The target is a DUF2442 domain-containing protein from a candidate division KSB1 bacterium.

Target sequence: MEKLHDVSEVALQGYSLTFKVNGIPVTCNLAKVSKTLAQATPEQVADMIVDPVGVGFHWPALDEDLSVTGILRDLGIRLPTAKPRVSKQPELT

Starting minibinder sequence: SLEEELIRNLREALRILAKLIRNKEAVSSEEHFFLKELGSALIEMKNYNPGIPEGQRKLIKIVIRVMVKYWGSGEIDADKVDEAVKLYDELTN

In silico complex, binder last:
Amino acid sequence: MEKLHDVSEVALQGYSLTFKVNGIPVTCNLAKVSKTLAQATPEQVADMIVDPVGVGFHWPALDEDLSVTGILRDLGIRLPTAKPRVSKQPELT
Amino acid sequence: SLEEELIRNLREALRILAKLIRNKEAVSSEEHFFLKELGSALIEMKNYNPGIPEGQRKLIKIVIRVMVKYWGSGEIDADKVDEAVKLYDELTN
């Protein structure tokens, strides 16, 4: 199945989320990008699901989601000019 | 307008989700990718647009939940899709 982003090497320690997106390492302090996660217990934050298609991360106990695209924007990270595939199809409607 | 575009995209997502329930193999690669792009955009909209009316916000959350579960498990929560369709009809009629 085609992925939105190639996300790998995901690790979570406390509120520090690290992952690679298209081979580029990213470090995110979850408490700074989400008020819900900042107010959550460490156990709630640790219960995180990484979707296999590279859209984002989900916290079932909190009903919270963060997208890879949103994290990159919050951090001011621009990926190299490789293949932007985000908005190719649907805007014709 | 942005609201009109959101409503059209949610209608298309619900159509595709209903199709996944009825006949998963009839869903095209373009339709699968549309869901991923929309899911990323919906997560960002939920997180960064506080002016979204509560009914629309609720619908967005349900659609995100269905898609995230589908990507993670391959299962479509048909009760949540039905709830989303009913809410969509209430918001647009």

All structures and outcomes described here are computed predictions, and none has been measured.

## Mutant 1

What does R65G+Y70S, in the binder's third helix, do to the starting design?

Result: Predicted affinity is much lower, so the starting design remains the current lead. Binder R65 hydrogen-bonds to target H58 and forms salt bridges with D63 and D65, while binder Y70 only grazes target M1. The mutant cannot be placed reliably on the target. Glycine may loosen the helix, but the effects of the two mutations cannot be separated.

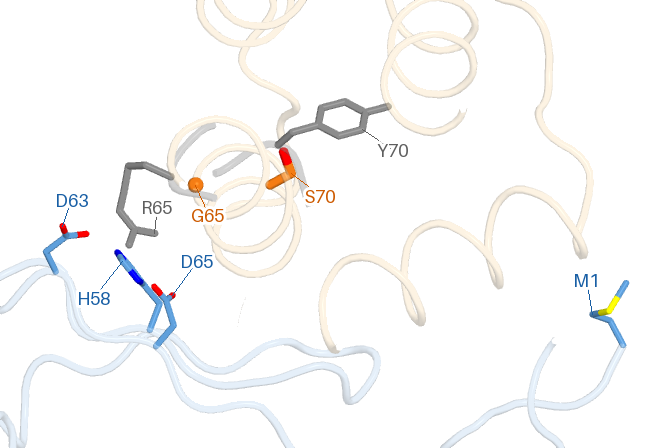
R65G+Y70S near target M1, H58, D63 and D65, with old side chains in gray, new ones in orange and target residues in blue. Each close-up shows one of several predicted models, with close polar atoms joined by dashes; the description keeps to bonds found in a majority of the models.

## Mutant 2

How does I43Q, in the second helix, fare?

Result: It is expected to reduce affinity sharply. Binder I43 rests against target D65, L66 and S67, and with glutamine no dependable binding mode emerges. This patch probably favors a compact, nonpolar side chain over an amide that is costly to bury.

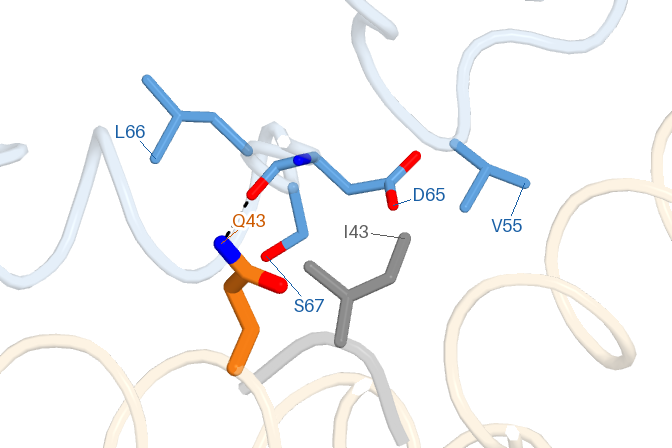
I43Q beside target V55, D65, L66 and S67.

## Mutant 3

What happens when W71L+G72W moves the tryptophan along by one position?

Result: The pair is predicted to be very damaging. Binder W71 covers target V53 and V55, and binder G72 sits at the edge of target P52. The mutant's placement is uncertain. Leucine may cover the valines poorly, or the new tryptophan may lack room.

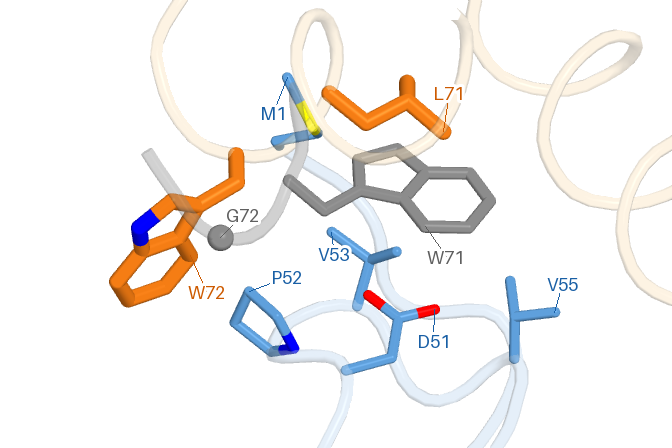
W71L+G72W with target P52, V53 and V55.

## Mutant 4

What is the effect of the larger side chains in G39I+N47Y?

Result: Predicted affinity falls steeply. In the current lead, G39 lies just within reach of target V55, and N47 hydrogen-bonds to the backbone of target D65. No convincing complex is modelled for the mutant, so crowding at either site is only a possible explanation.

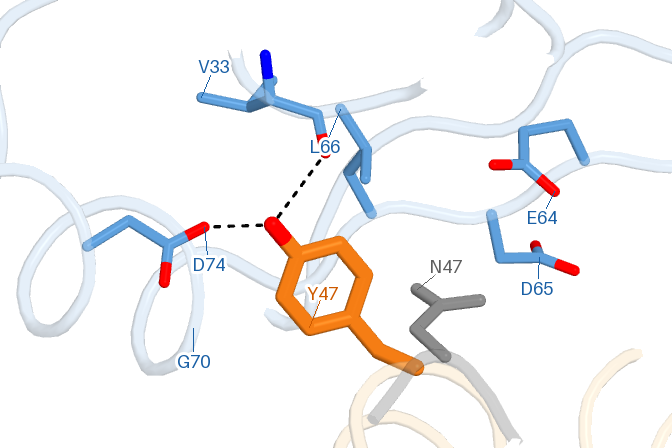
N47Y among target E64, D65, L66 and G70.

## Mutant 5

How does S40Y+V68S compare with the current lead?

Result: Its predicted affinity is far lower. Binder S40 brushes target L4, V55, S67 and T69, while binder V68 leans on target H58. The mutant has no well-defined position on the target. Tyrosine may overfill the space around position 40, and serine may offer H58 too little nonpolar surface.

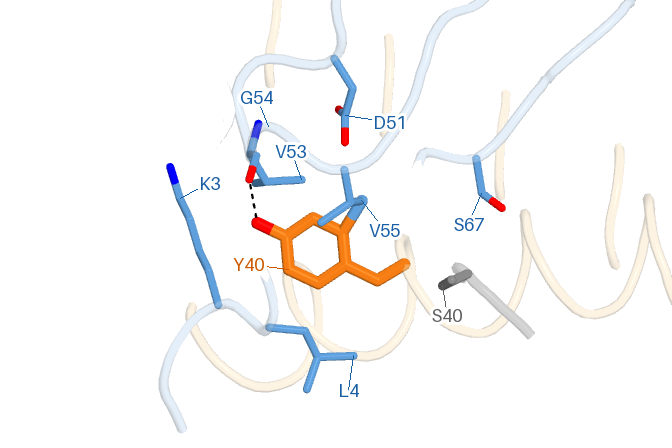
S40Y with target L4, V53, V55 and S67.

## Mutant 6

What if E30F+E44L replaces two glutamates with hydrophobic residues?

Result: This is expected to reduce affinity greatly. Binder E30 has no lasting target contact, but E44 hydrogen-bonds to target S67, lies against T69 and G70, and forms a salt bridge with R73. The modelled mutant complex is unreliable. Leucine cannot make those polar interactions, so E44L is the likelier cause, though it is not tested alone.

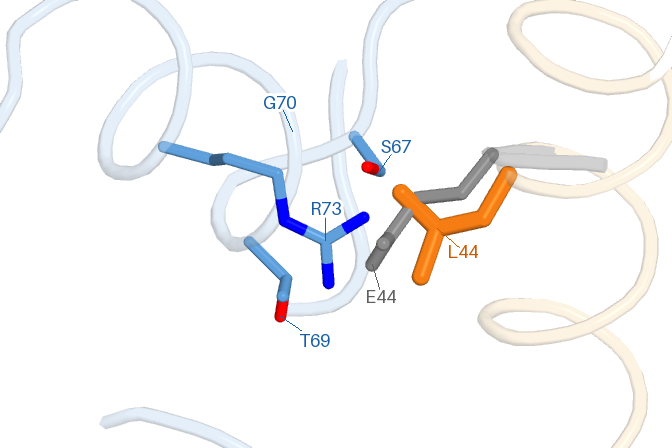
E44L facing target S67, T69, G70 and R73.

## Mutant 7

What does R65P do in the third helix?

Result: It is expected to enhance affinity, and this mutant becomes the current lead. Proline gives up the arginine's contacts with target H58, D63 and D65 and makes no steady ones of its own. However, binder K61 now lies against target D63 in a salt bridge, and binder K46 switches from target E64 to D65. These lysines may compensate by taking over the arginine's acidic partners.

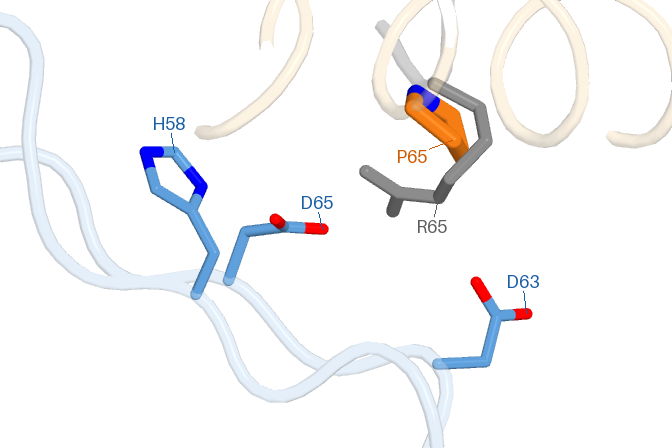
R65P near target H58, D63 and D65.

## Mutant 8

What follows when E44D+P65R shortens the acid and restores the arginine?

Result: Predicted affinity is higher, and both mutations carry forward into the current lead. The binder shifts on the target. Its D44 keeps the salt bridge to target R73 and trades packing against T69 and G70 for a hydrogen bond to S67. Unlike the proline, binder R65 engages the target, touching P60 and pairing with D65, while binder K46 regains target E64.

This design differs from the start only by E44D, which isolates that mutation as advantageous in the predictions. The shorter acid may seat the helix more favorably.

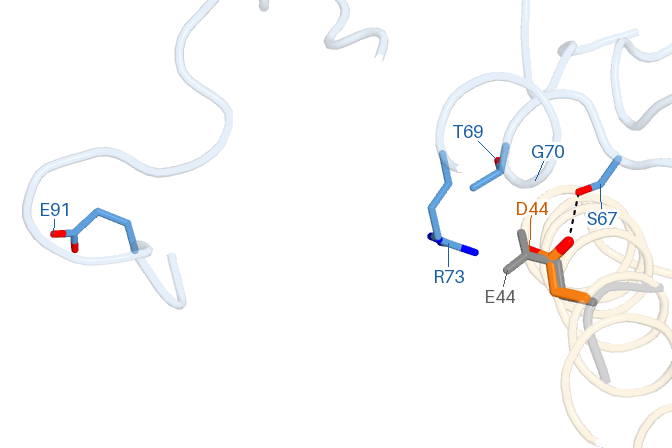
E44D with target S67, T69, G70 and R73.

## Mutant 9

How does the current lead respond to I43N+V68T?

Result: The pair is predicted to be severely damaging. Binder I43 sits against target D65, L66 and S67, and binder V68 against target H58. Both become more polar, and the mutant finds no clear binding mode. Together with I43Q, this suggests that position 43 needs a hydrophobic residue, although V68T may contribute.

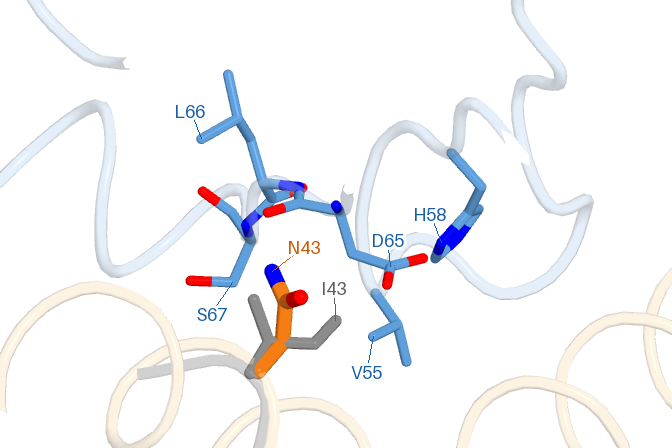
I43N near target D65, L66 and S67, with the mutant laid onto the earlier design's pose.

## Mutant 10

What does D44H do to predicted affinity?

Result: It lowers it greatly. Binder D44 links to target S67 and R73, whereas the histidine mutant cannot be positioned with confidence. Histidine is bulkier and lacks a negative charge, so it is probably a poor partner for the target's arginine.

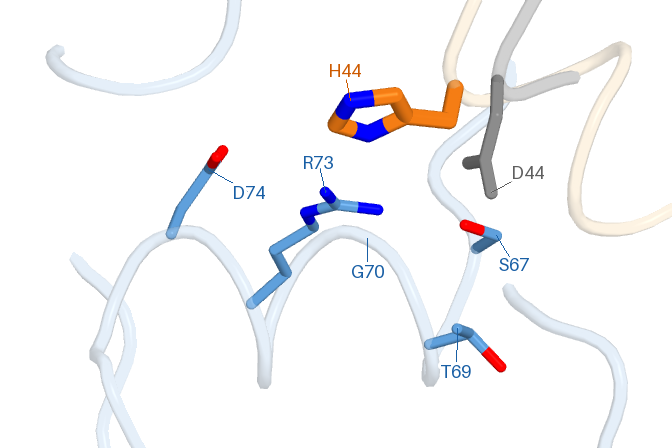
D44H beside target S67, R73 and D74.

## Mutant 11

What comes of F33L+K46N?

Result: The pair is predicted to be tolerated, with no clear gain, and the current lead stays. Binder F33 lies over target E2 and L4, whereas leucine only skims L4. Binder N46 loses the lysine's salt bridge to target E64, and binder Y48 loses its hold on target G70. These contacts appear dispensable here.

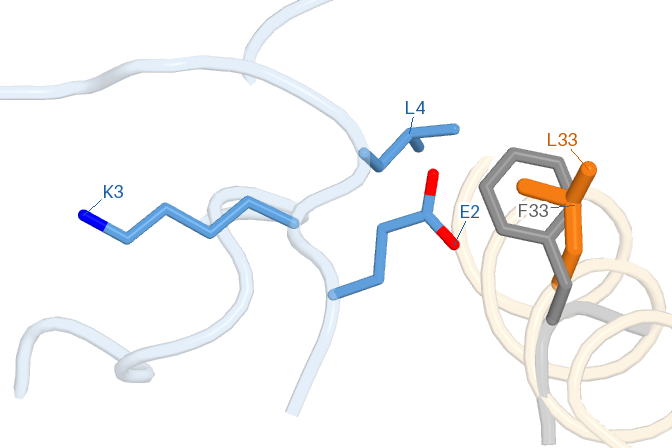
F33L next to target E2, K3 and L4.

## Mutant 12

How does the aromatic substitution K36W fare?

Result: Predicted affinity is much lower. Tryptophan still meets target V53 but loses the lysine's hydrogen bond to the backbone of target E2. Elsewhere, binder K61 loses its salt bridge to target D63, and binder W71 its contact with target P52. The missing hydrogen bond and the ring's bulk may both unsettle the interface.

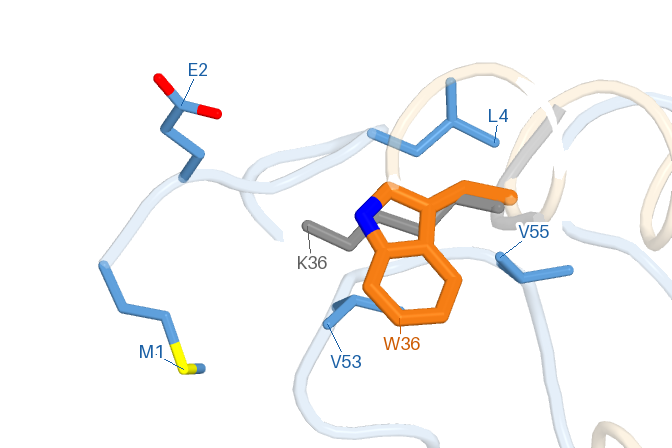
K36W with target E2, V53 and V55.

## Mutant 13

What is the effect of F33H+K61D, which includes a charge reversal?

Result: Predicted affinity is about the same, and neither mutation is kept. Binder H33 retains only a light touch on target L4, and D61 replaces a salt bridge to target D63 with a nearby like charge. Binder K46 trades target E64 for a hydrogen bond to the D63 backbone, binder E37 gains contact with target L4, and binder Y48 loses packing against target G70. The gains may offset the losses.

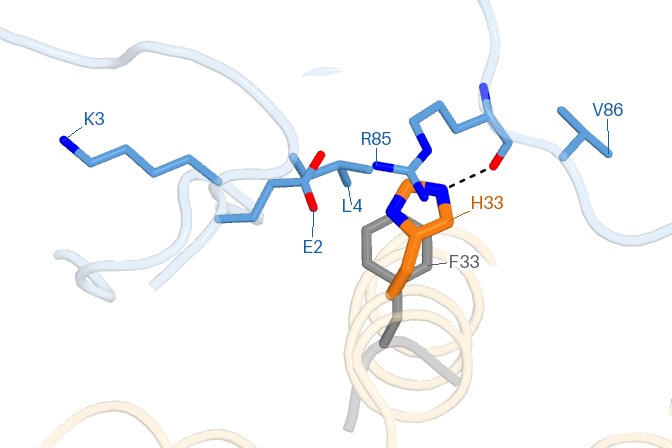
F33H near target E2, K3 and L4.

## Mutant 14

What happens with the smaller ring of W71F?

Result: It is expected to reduce affinity substantially. Binder W71 spans target D51, P52, V53 and V55, but phenylalanine reaches only the valines. The binder shifts, and its R65 replaces V68 against target H58. Tryptophan's breadth therefore seems to matter beyond its aromatic character.

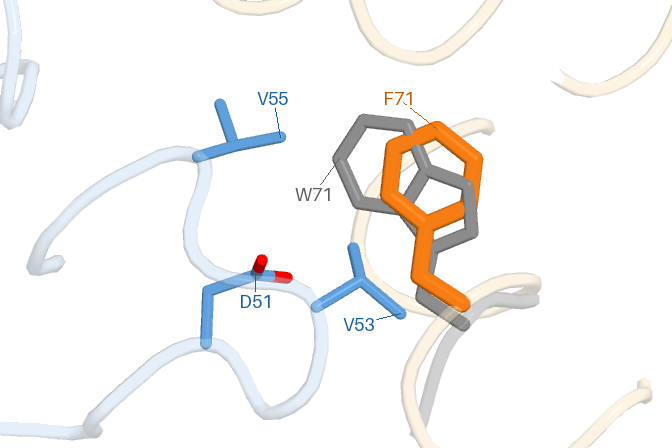
W71F with target D51, V53 and V55, the old binder laid onto the new pose.

## Mutant 15

How does N47L+K61R compare?

Result: Predicted affinity is essentially unchanged, so the current lead stands. Binder L47 gives up the hydrogen bond to the backbone of target D65 and only brushes target V33, E64 and L66. Binder R61 preserves the salt bridge to target D63. Binder Y48 lets go of target G70, while a new hydrogen bond from binder K46 to the target D63 backbone may compensate.

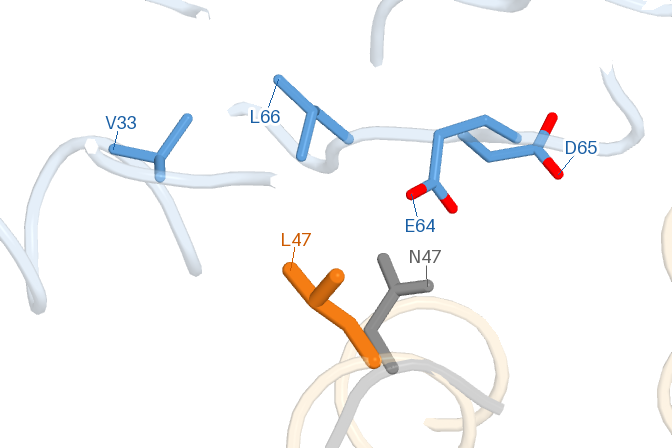
N47L among target V33, E64, D65 and L66.

## Mutant 16

What does I43K+D44P do to these neighboring positions?

Result: It is predicted to be highly damaging. The mutations remove the isoleucine lying against target D65, L66 and S67 and the aspartate paired with target R73, and no trustworthy complex results. A buried charge, a lost salt bridge or a helix distorted by proline could each contribute.

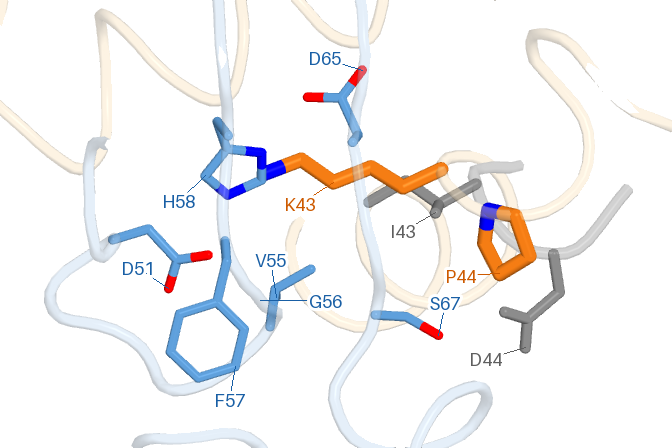
I43K+D44P near target V55, H58, D65 and S67, with the mutant laid onto the earlier design's pose.

## Mutant 17

What does adding a side chain through G39M change?

Result: It is predicted to be tolerated without a clear advantage, and is not carried forward. Where glycine hardly reaches target V55, methionine rests against V55 and H58. Binder W71, however, loses contact with target D51 and V55, so the new packing may simply displace the old.

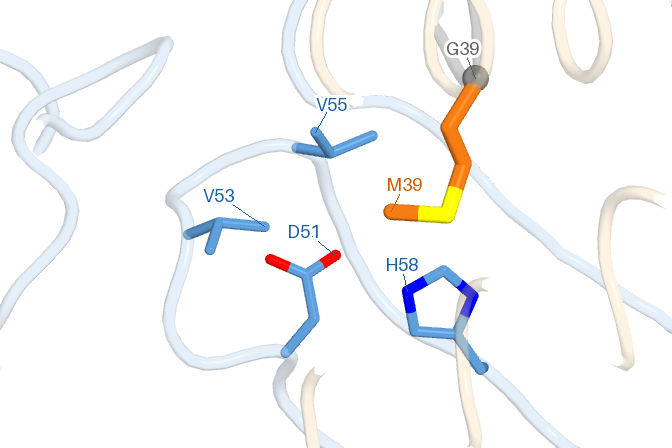
G39M with target D51, V53, V55 and H58.

## The overall best

Which design ranks highest?

Mutant 8 does. Its only net mutation is E44D, and its predicted affinity is far higher than that of the start, with a confidently modelled interface.

Final sequence: SLEEELIRNLREALRILAKLIRNKEAVSSEEHFFLKELGSALIDMKNYNPGIPEGQRKLIKIVIRVMVKYWGSGEIDADKVDEAVKLYDELTN

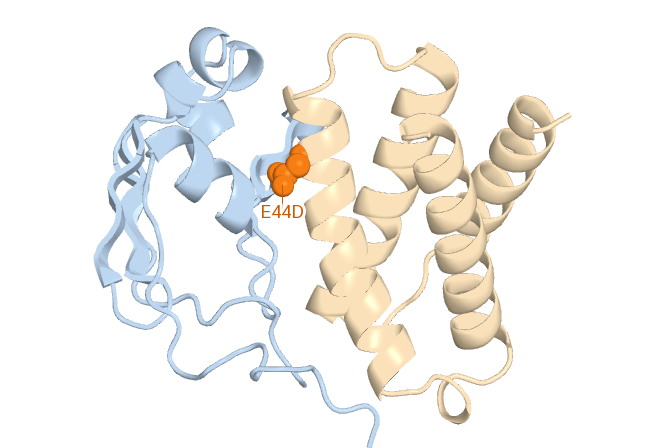
The whole final complex, with the target in pale blue, the binder in pale orange and the E44D side chain as orange spheres.

## What the target wants

What do the predictions favor in a binder?

They favor an interface carried by binder positions 36, 43, 44 and 71. Lysine at 36 reaches the backbone of target E2, and hydrophobic isoleucine at 43 fits against target D65, L66 and S67. A short acid at 44 engages target S67 and R73, and a broad tryptophan at 71 covers target D51, P52, V53 and V55. A small residue at 40 and valine at 68 may also help, though neither is tested alone.

Binder positions 33, 46, 47 and 61 tolerate some substitutions, 39 accepts methionine, and 65 can be proline or arginine. The predictions argue against polar or charged residues at 43, loss of the acid at 44, a bulky ring at 36 and a smaller side chain at 71.